Mutating a minibinder against a bacterial inorganic diphosphatase

The target, a bacterial inorganic diphosphatase or one domain of it: MAAKTSAAKHPIARLQARDPDTGDLNVVIDTPQGSRNKFTWDEEHQVFKLAGILPVGAVFPYDFGYVPCTVGGDGDPLDVLVLMDEPAFAGCLVPSRLIGVIEAEQTEEGETRRNDRLIAVAVKSHRHRDVRTLDDLRPHTIEEIEHFFVSYNEAKGKEFEPLGRHGPKRAARLVEKGRRSFANERE

The starting design, a 63-residue minibinder: DDDDDDNNEEYIEIYELWRAVMKKLKKEGDEKLLAKLEQLWFDYVTAGEYEKLASFLESVLSR

This is the structural model for those sequences.
């Protein structure tokens, strides 16, 4: 008897990395700005699941999510922080455009892997409509993001090491590389 | 890779043009040219094939 579990997928699991009509980057938000709760997609149950809770006083500084159908250096979809006018919610699809990337490594129990953070703006944002690169952001914004991830990882017994900050061209290349890696795993 | 940060202004201009042409071709229903555009975008982003992409975009806008 054939298993029924492979016959249907939640619509979120069918999303592509880019909107085929507009070219916008698809970002699925899993953890909204201001959240102490960290959520992740639960493939078995096809819902977002509470994966952890940040220490008192710590929250995600921006909407955090991933690009569907990509594979990054840690084997998971590429992570994105999205500049929004208001916080989204877990499972929200946000059409976005890249403005840069924080390239980084994460070390856990002596094992080091790439753990980059793409930076994007929601296409529909009014507040951020003129932001094109990381240099267009308020001073210290990227430094604050880096400090957040260093602290976030330290609380979990991990090291987060920023390697450098780059513009939207490098960010786009990382996305296409991640799309290629995803496709190769399906071959 | 080494020159990515040197060319962000050019990238931004090409990205906006690419989006405009994509919308034009979607409105026209031209699936063949859309597929070609998507491949040229991939080639540009990964290998820097700017001249091929630029020539294609200009030809679509001029018709």
């Amino acid at each position: 008897m054939a298993a029924k579990t492979s016959a249907a997928k939640h619509p979120i699991a069918r999303l592509q990395a880019r909107d085929p009509d507009t070219g916008d980057l698809n970002v699925v938000i899993d953890t909204p700005q201001g959240s102490r709760n960290k959520f992740t997609w639960d493939e078995e149950h096809q819902v977002f699941k509470l994966a952890g809770i940040l220490p008192v006083g710590a929250v995600f500084p921006y909407d955090f999510g991933y690009v569907p159908c990509t594979v990054g250096g840690d084997g998971d979809p590429l992570d994105v922080l999205v500049l929004m006018d208001e916080p989204a919610f877990a499972g929200c699809l946000v059409p976005s455009r890249l403005i840069g990337v924080i390239e980084a490594e994460q070390t856990e129990e002596g094992e080091t892997r790439r753990n980059d953070r793409l930076i994007a703006v929601a296409v529909k944002s009014h507040r951020h409509r003129d932001v094109r690169t990381l240099d267009d952001l308020r001073p210290h914004t990227i430094e604050e993001i880096e400090h957040f991830f260093v602290s976030y990882n330290e609380a979990k017994g991990k090291e987060f090491e920023p390697l450098g900050r780059h513009g939207p061209k490098r960010a786009a290349r990382l996305v296409e590389k991640g799309r290629r890696s995803f496709a190769n795993e399906r071959e | 890779d080494d020159d990515d940060d040197d060319n962000n202004e050019e990238y931004i201009e090409i990205y906006e043009l690419w989006r405009a042409v994509m919308k034009k071709l979607k409105k026209e229903g031209d699936e063949k040219l859309l597929a070609k555009l998507e491949q040229l975008w991939f080639d540009y982003v990964t290998a820097g094939e700017y001249e091929k992409l630029a020539s294609f975009l200009e030809s679509v806008l001029s018709r």

The site combines a highly charged target helix, from Pro168 to Arg180, with a loop from Arg18 to Asp24 and nearby Arg132 and His166. The binder's first helix spans from the start of that helix to the loop, its second helix rests against the target helix, and its acidic N-terminal tail lies near target Lys169, Arg170 and Arg173.

All structures and binding outcomes here are computed predictions, not measurements. Each trial is compared with the parent sequence, the best design up to that point.

What does T46I do in the second helix, where binder Thr46 only grazes target Arg173 and Glu176? Predicted affinity increases, and the mutation joins the parent sequence. Ile46 lies against target Glu176 and Arg180, while its backbone hydrogen-bonds to Arg173. Charged side chains have nonpolar stems, and isoleucine probably covers these better than the smaller, polar threonine.

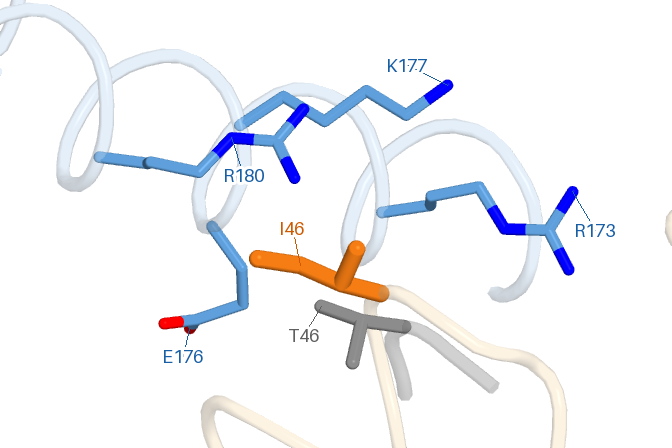
T46I, with the old side chain in gray, the new one in orange, and target Arg173, Glu176, Lys177 and Arg180 in blue. The close-ups each come from a single predicted structure, whose polar contacts are dashed; the description keeps to bonds found in a majority of the models.

How does I12L fare in the first helix, where binder Ile12 rests against target Arg132 and Pro168? It underperforms in silico, so isoleucine stays. Leu12 has the same partners, but binder Trp41, Phe42 and Ile46 each lose a contact with the target helix. Moving the side chain's branch point may shift how the whole binder sits.

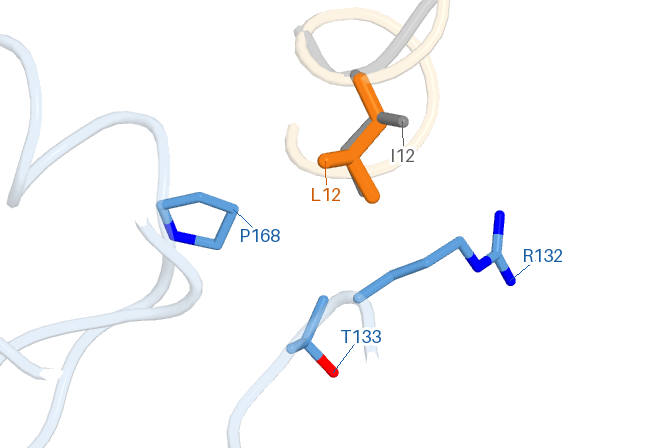
I12L beside target Arg132, Thr133 and Pro168.

What follows from D4S in the tail, where binder Asp4 touches target Arg170 and forms a salt bridge with Arg173? Predicted affinity is about the same, and the parent sequence stands. Ser4 makes no lasting contact, but binder Asp1 now pairs with target Arg173, and binder Trp41 reaches target Arg18. The tail's aspartates seem able to stand in for one another.

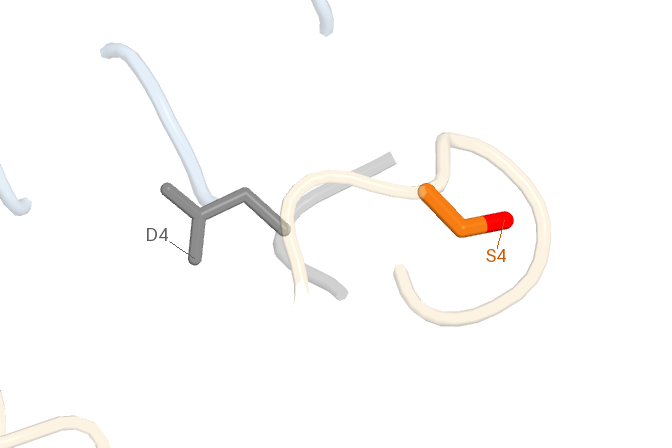
D4S, with the old binder overlaid on the new pose.

What happens with I12L/R19K/W41D? Binder Ile12 contacts target Arg132 and Pro168, binder Arg19 in the first helix forms a salt bridge with target Asp24, and binder Trp41 in the second both leans on and hydrogen-bonds to target Glu176. Predicted affinity falls sharply, and the set is dropped. The variant cannot be placed reliably, so its contacts are unknown. Trading a large ring for a negative charge beside target Glu176 is a plausible cause, though the trial does not separate the mutations.

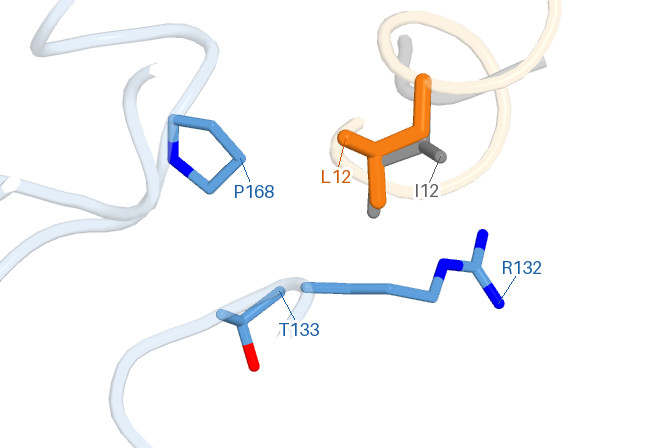
The I12L mutation of this set, with target Arg132, Thr133 and Pro168.

What comes of D4L/Y11H/A47L? Binder Asp4 engages target Arg170 and Arg173, binder Tyr11 in the first helix covers target Pro168, Lys169 and Ala172, and binder Ala47 in the second just brushes target Arg173. The combination is expected to reduce affinity greatly and is not kept. No dependable binding arrangement emerges. A smaller, more polar histidine may cover the tyrosine's patch poorly, but the other mutations could also be responsible.

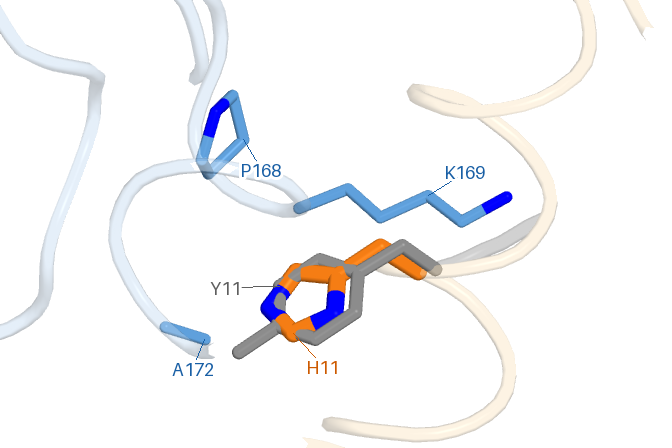
Y11H overlaid on the earlier design's pose, with target Pro168, Lys169 and Ala172.

What is the effect of W18F in the first helix, where binder Trp18 lies against Arg18 and Gly23 of the target loop? Predicted affinity rises, and this variant becomes the parent sequence. Phe18 retains both partners, and binder Tyr15 gains a hydrogen bond to the backbone of target Gly23. A less bulky side chain may let the helix settle more comfortably against the loop.

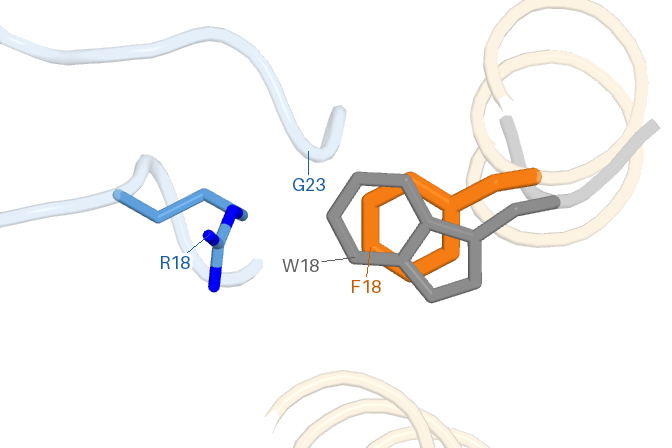
W18F beside target Arg18 and Gly23.

How does the design respond to D5T in the tail, where binder Asp5 touches and hydrogen-bonds to target His166? Predicted affinity decreases, and aspartate is retained. Thr5 only skims target Asp135. Binder Asn8, Ile12 and Phe18 each lose a contact, while binder Arg19 and Tyr44 each gain one. This suggests a shift reaching into the helices, which may matter more than the local hydrogen bond.

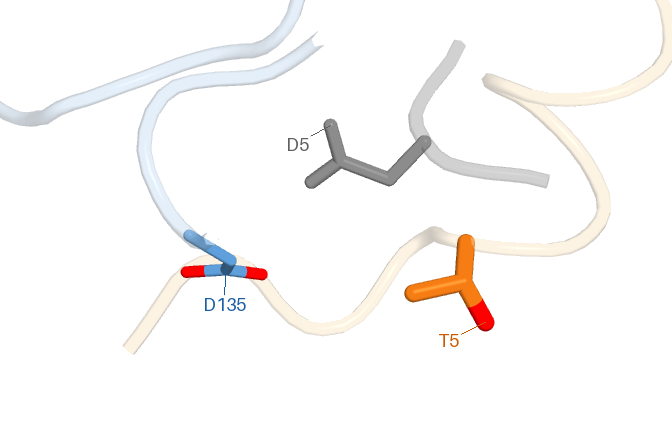
D5T near target Asp135, with the old binder overlaid on the new pose.

What about K23Q in the first helix, where binder Lys23 scarcely reaches target Asp21? Predicted affinity holds roughly steady, and lysine stays. Gln23 makes the same glancing contact, and the salt bridge from binder Glu38 to target Arg179 disappears without evident cost. A charge at the fringe of the interface apparently contributes little here.

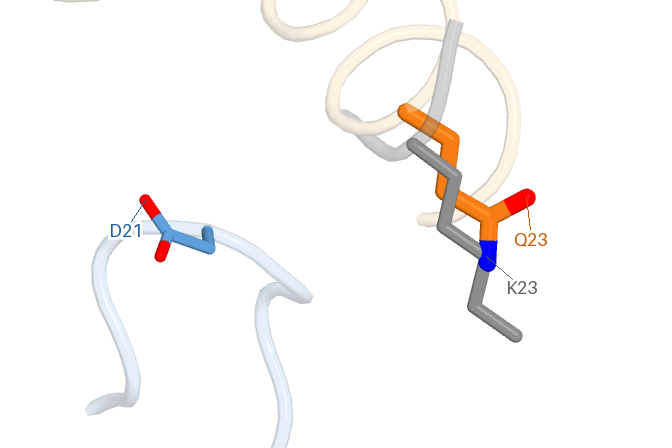
K23Q beside target Asp21.

What does D6Q do in the tail, where binder Asp6 has no stable partner on the target? The variant performs much like the parent sequence in silico and is not adopted. Gln6 finds no partner either, so this charge is probably dispensable in such an acidic tail.

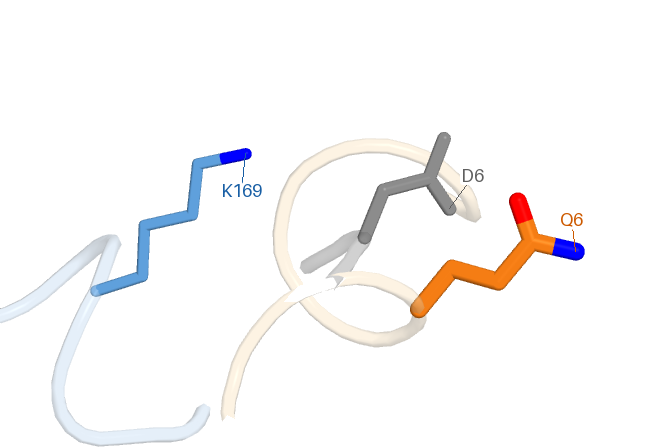
D6Q, shown with target Lys169.

What happens with Y11F, which removes the hydroxyl from the binder ring covering target Pro168, Lys169 and Ala172? Predicted affinity is essentially unchanged, and tyrosine remains. Phe11 covers the same residues, suggesting that the ring does the work on this largely nonpolar patch.

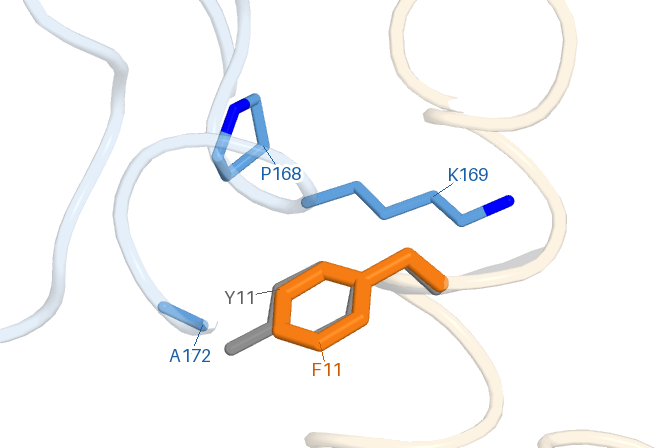
Y11F with target Pro168, Lys169 and Ala172.

How does I46F compare, given that binder Ile46 contacts target Glu176 and Arg180 and makes a backbone hydrogen bond to Arg173? Predicted affinity falls, so the parent sequence keeps isoleucine. Phe46 preserves those contacts and adds target Lys177, but others rearrange. Binder Asp5 and Asp43 gain interactions, binder Asp4, Tyr15 and Met22 lose some, and binder Glu31 approaches the like charge of target Asp21. The larger ring may fit locally at the expense of the wider interface.

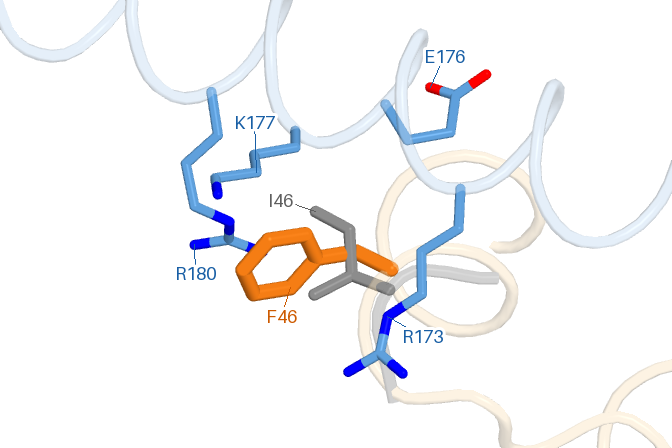
I46F with target Arg173, Glu176, Lys177 and Arg180.

What follows from W41F, where binder Trp41 touches both target Arg18 and Glu176 and hydrogen-bonds to the latter? Predicted affinity decreases steeply, and the mutation is discarded. Phe41 has no persistent target contact. Binder Glu38 and Phe42 now touch target Arg18, but Phe42 leaves target Arg179 and Arg180, and binder Met22 leaves target Pro20. Phenylalanine lacks tryptophan's reach and its ring NH, which probably together let this position link the target's loop and helix.

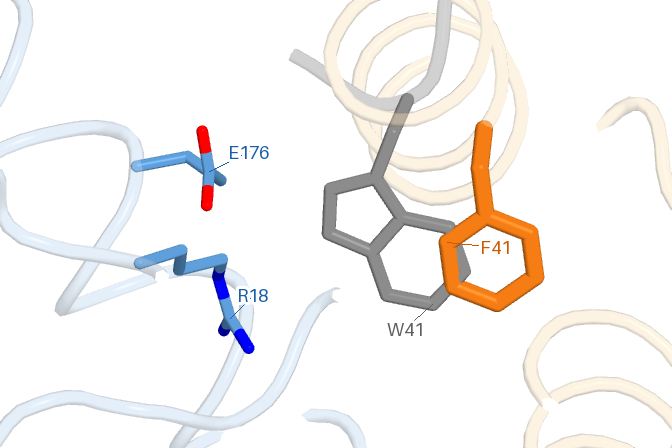
W41F with target Arg18 and Glu176.

What is the effect of D4L/R19M/K26W? Binder Asp4 forms salt bridges with target Arg170 and Arg173, binder Arg19 with target Asp24, and binder Lys26, late in the first helix, with target Asp21. The variant underperforms by a wide margin in silico and is set aside. Leu4 has no stable contact, Met19 rests on target Gly23 and Asp24, and Trp26 on target Asp21. Binder Tyr15, Met22 and Trp41 also lose contacts. Nonpolar contact seems a poor substitute for these charge pairs, though no single mutation can be blamed.

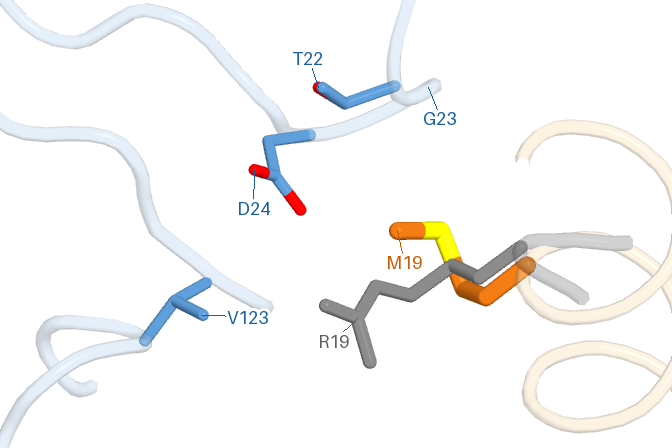
The R19M mutation of this set, with target Thr22, Gly23, Asp24 and Val123.

What comes of F18N, where binder Phe18 sits against target Arg18 and Gly23? Predicted affinity stays about level, and phenylalanine is kept. Asn18 hardly meets target Arg18, binder Tyr15 loses its hydrogen bond to target Gly23, and binder Asp4 and Met22 each lose a contact. These losses do not explain the even result. It hints that W18F helps more by removing bulk than through any particular contact.

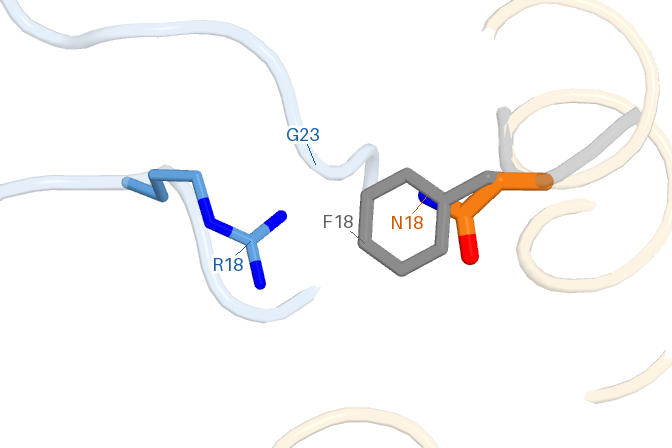
F18N beside target Arg18 and Gly23.

How does D5N fare, changing the binder aspartate that touches and hydrogen-bonds to target His166? There is little change in predicted affinity, and the parent sequence stands. Asn5 holds no steady contact, so the bond to target His166 looks dispensable. The cost of D5T may instead come from something particular to threonine, such as branching close to the backbone.

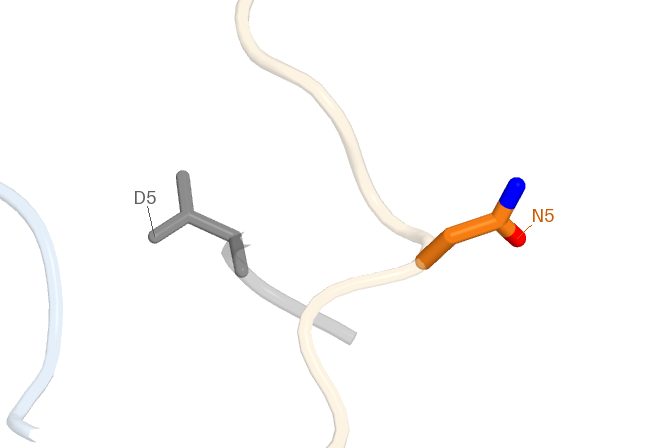
D5N, with the old binder overlaid on the new pose.

What does N8D/E16D/M22T do along the first helix? Binder Asn8 contacts target Gly167 and Pro168 and hydrogen-bonds to the Lys169 backbone, binder Glu16 has no regular partner, and binder Met22 lies across the target loop from Pro20 to Gly23. The set is expected to enhance affinity, and all three mutations enter the parent sequence. Asp8 keeps the asparagine's contacts, Asp16 gains a salt bridge with target Arg132, and binder Thr22 touches only the target's own Thr22. The new charge pair may help, as may a negative charge at the start of the target helix, where backbone NH groups are exposed. The trial cannot apportion the credit.

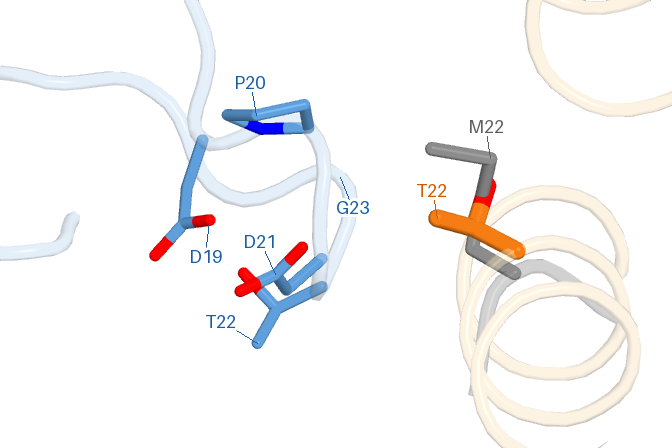
The M22T mutation of this set, with target Asp19, Pro20, Asp21, Thr22 and Gly23.

What happens with D3G/D5G/F42Y? Binder Asp3 grazes target Lys169, binder Asp5 hydrogen-bonds to target His166, and binder Phe42 in the second helix lies against target Glu176, Arg179 and Arg180. Predicted affinity is much the same, and the set is not carried forward. Neither glycine holds a contact, while Tyr42 keeps the two target arginines but not Glu176. This fits a fairly tolerant tail, although opposing effects could be cancelling.

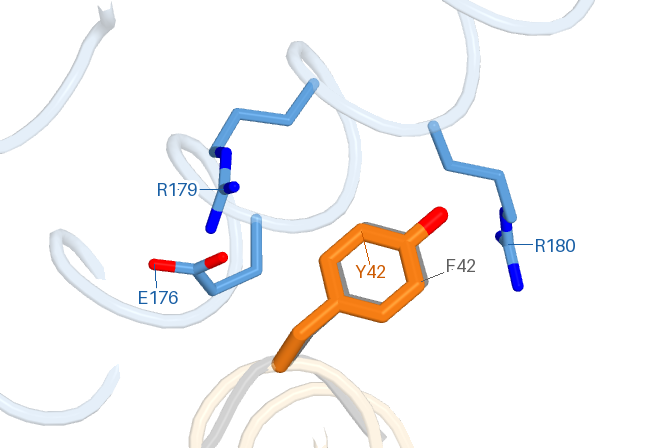
The F42Y mutation of this set, with target Glu176, Arg179 and Arg180.

The best design overall carries N8D/E16D/W18F/M22T/T46I. It far outperforms the starting design in silico, and its interface is modelled with confidence.

Its sequence: DDDDDDNDEEYIEIYDLFRAVTKKLKKEGDEKLLAKLEQLWFDYVIAGEYEKLASFLESVLSR

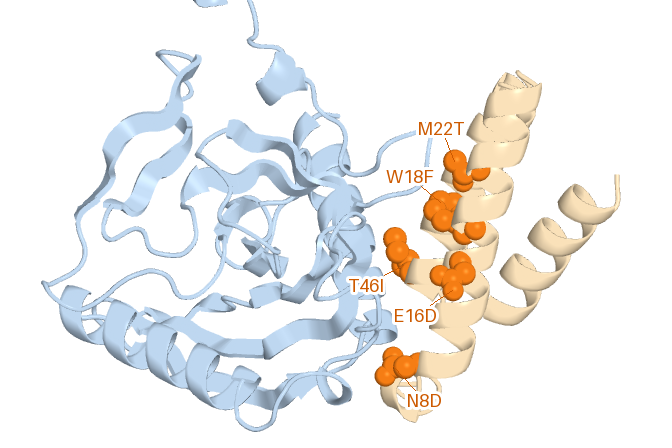
The whole final complex, with the target in pale blue, the binder in pale orange, and side chains that differ from the start as orange spheres.

What does this target want from a binder? Along the target helix, the predictions favor nonpolar side chains of suitable size, despite the many charges there. The clearest case is tryptophan at binder position 41, which spans target Arg18 and Glu176 and offers a hydrogen bond. Isoleucine suits binder position 46 better than threonine or phenylalanine, with binder Phe42 and Val45 completing that face. In the binder's first helix, the predictions favor isoleucine at 12, tyrosine or phenylalanine at 11, and something smaller than tryptophan at 18.

Around this core they favor complementary charges: binder Arg19 and Lys26 facing target Asp24 and Asp21, and binder Asp8 and Asp16, accompanied by threonine at 22. These preferences rest on grouped mutations. The acidic tail faces target arginines, but several of its charges can be spared individually. The changes to avoid, as modelled, are shrinking binder Trp41, placing leucine at 12, phenylalanine at 46 or threonine at 5, and exchanging several salt bridges at once for hydrophobic residues.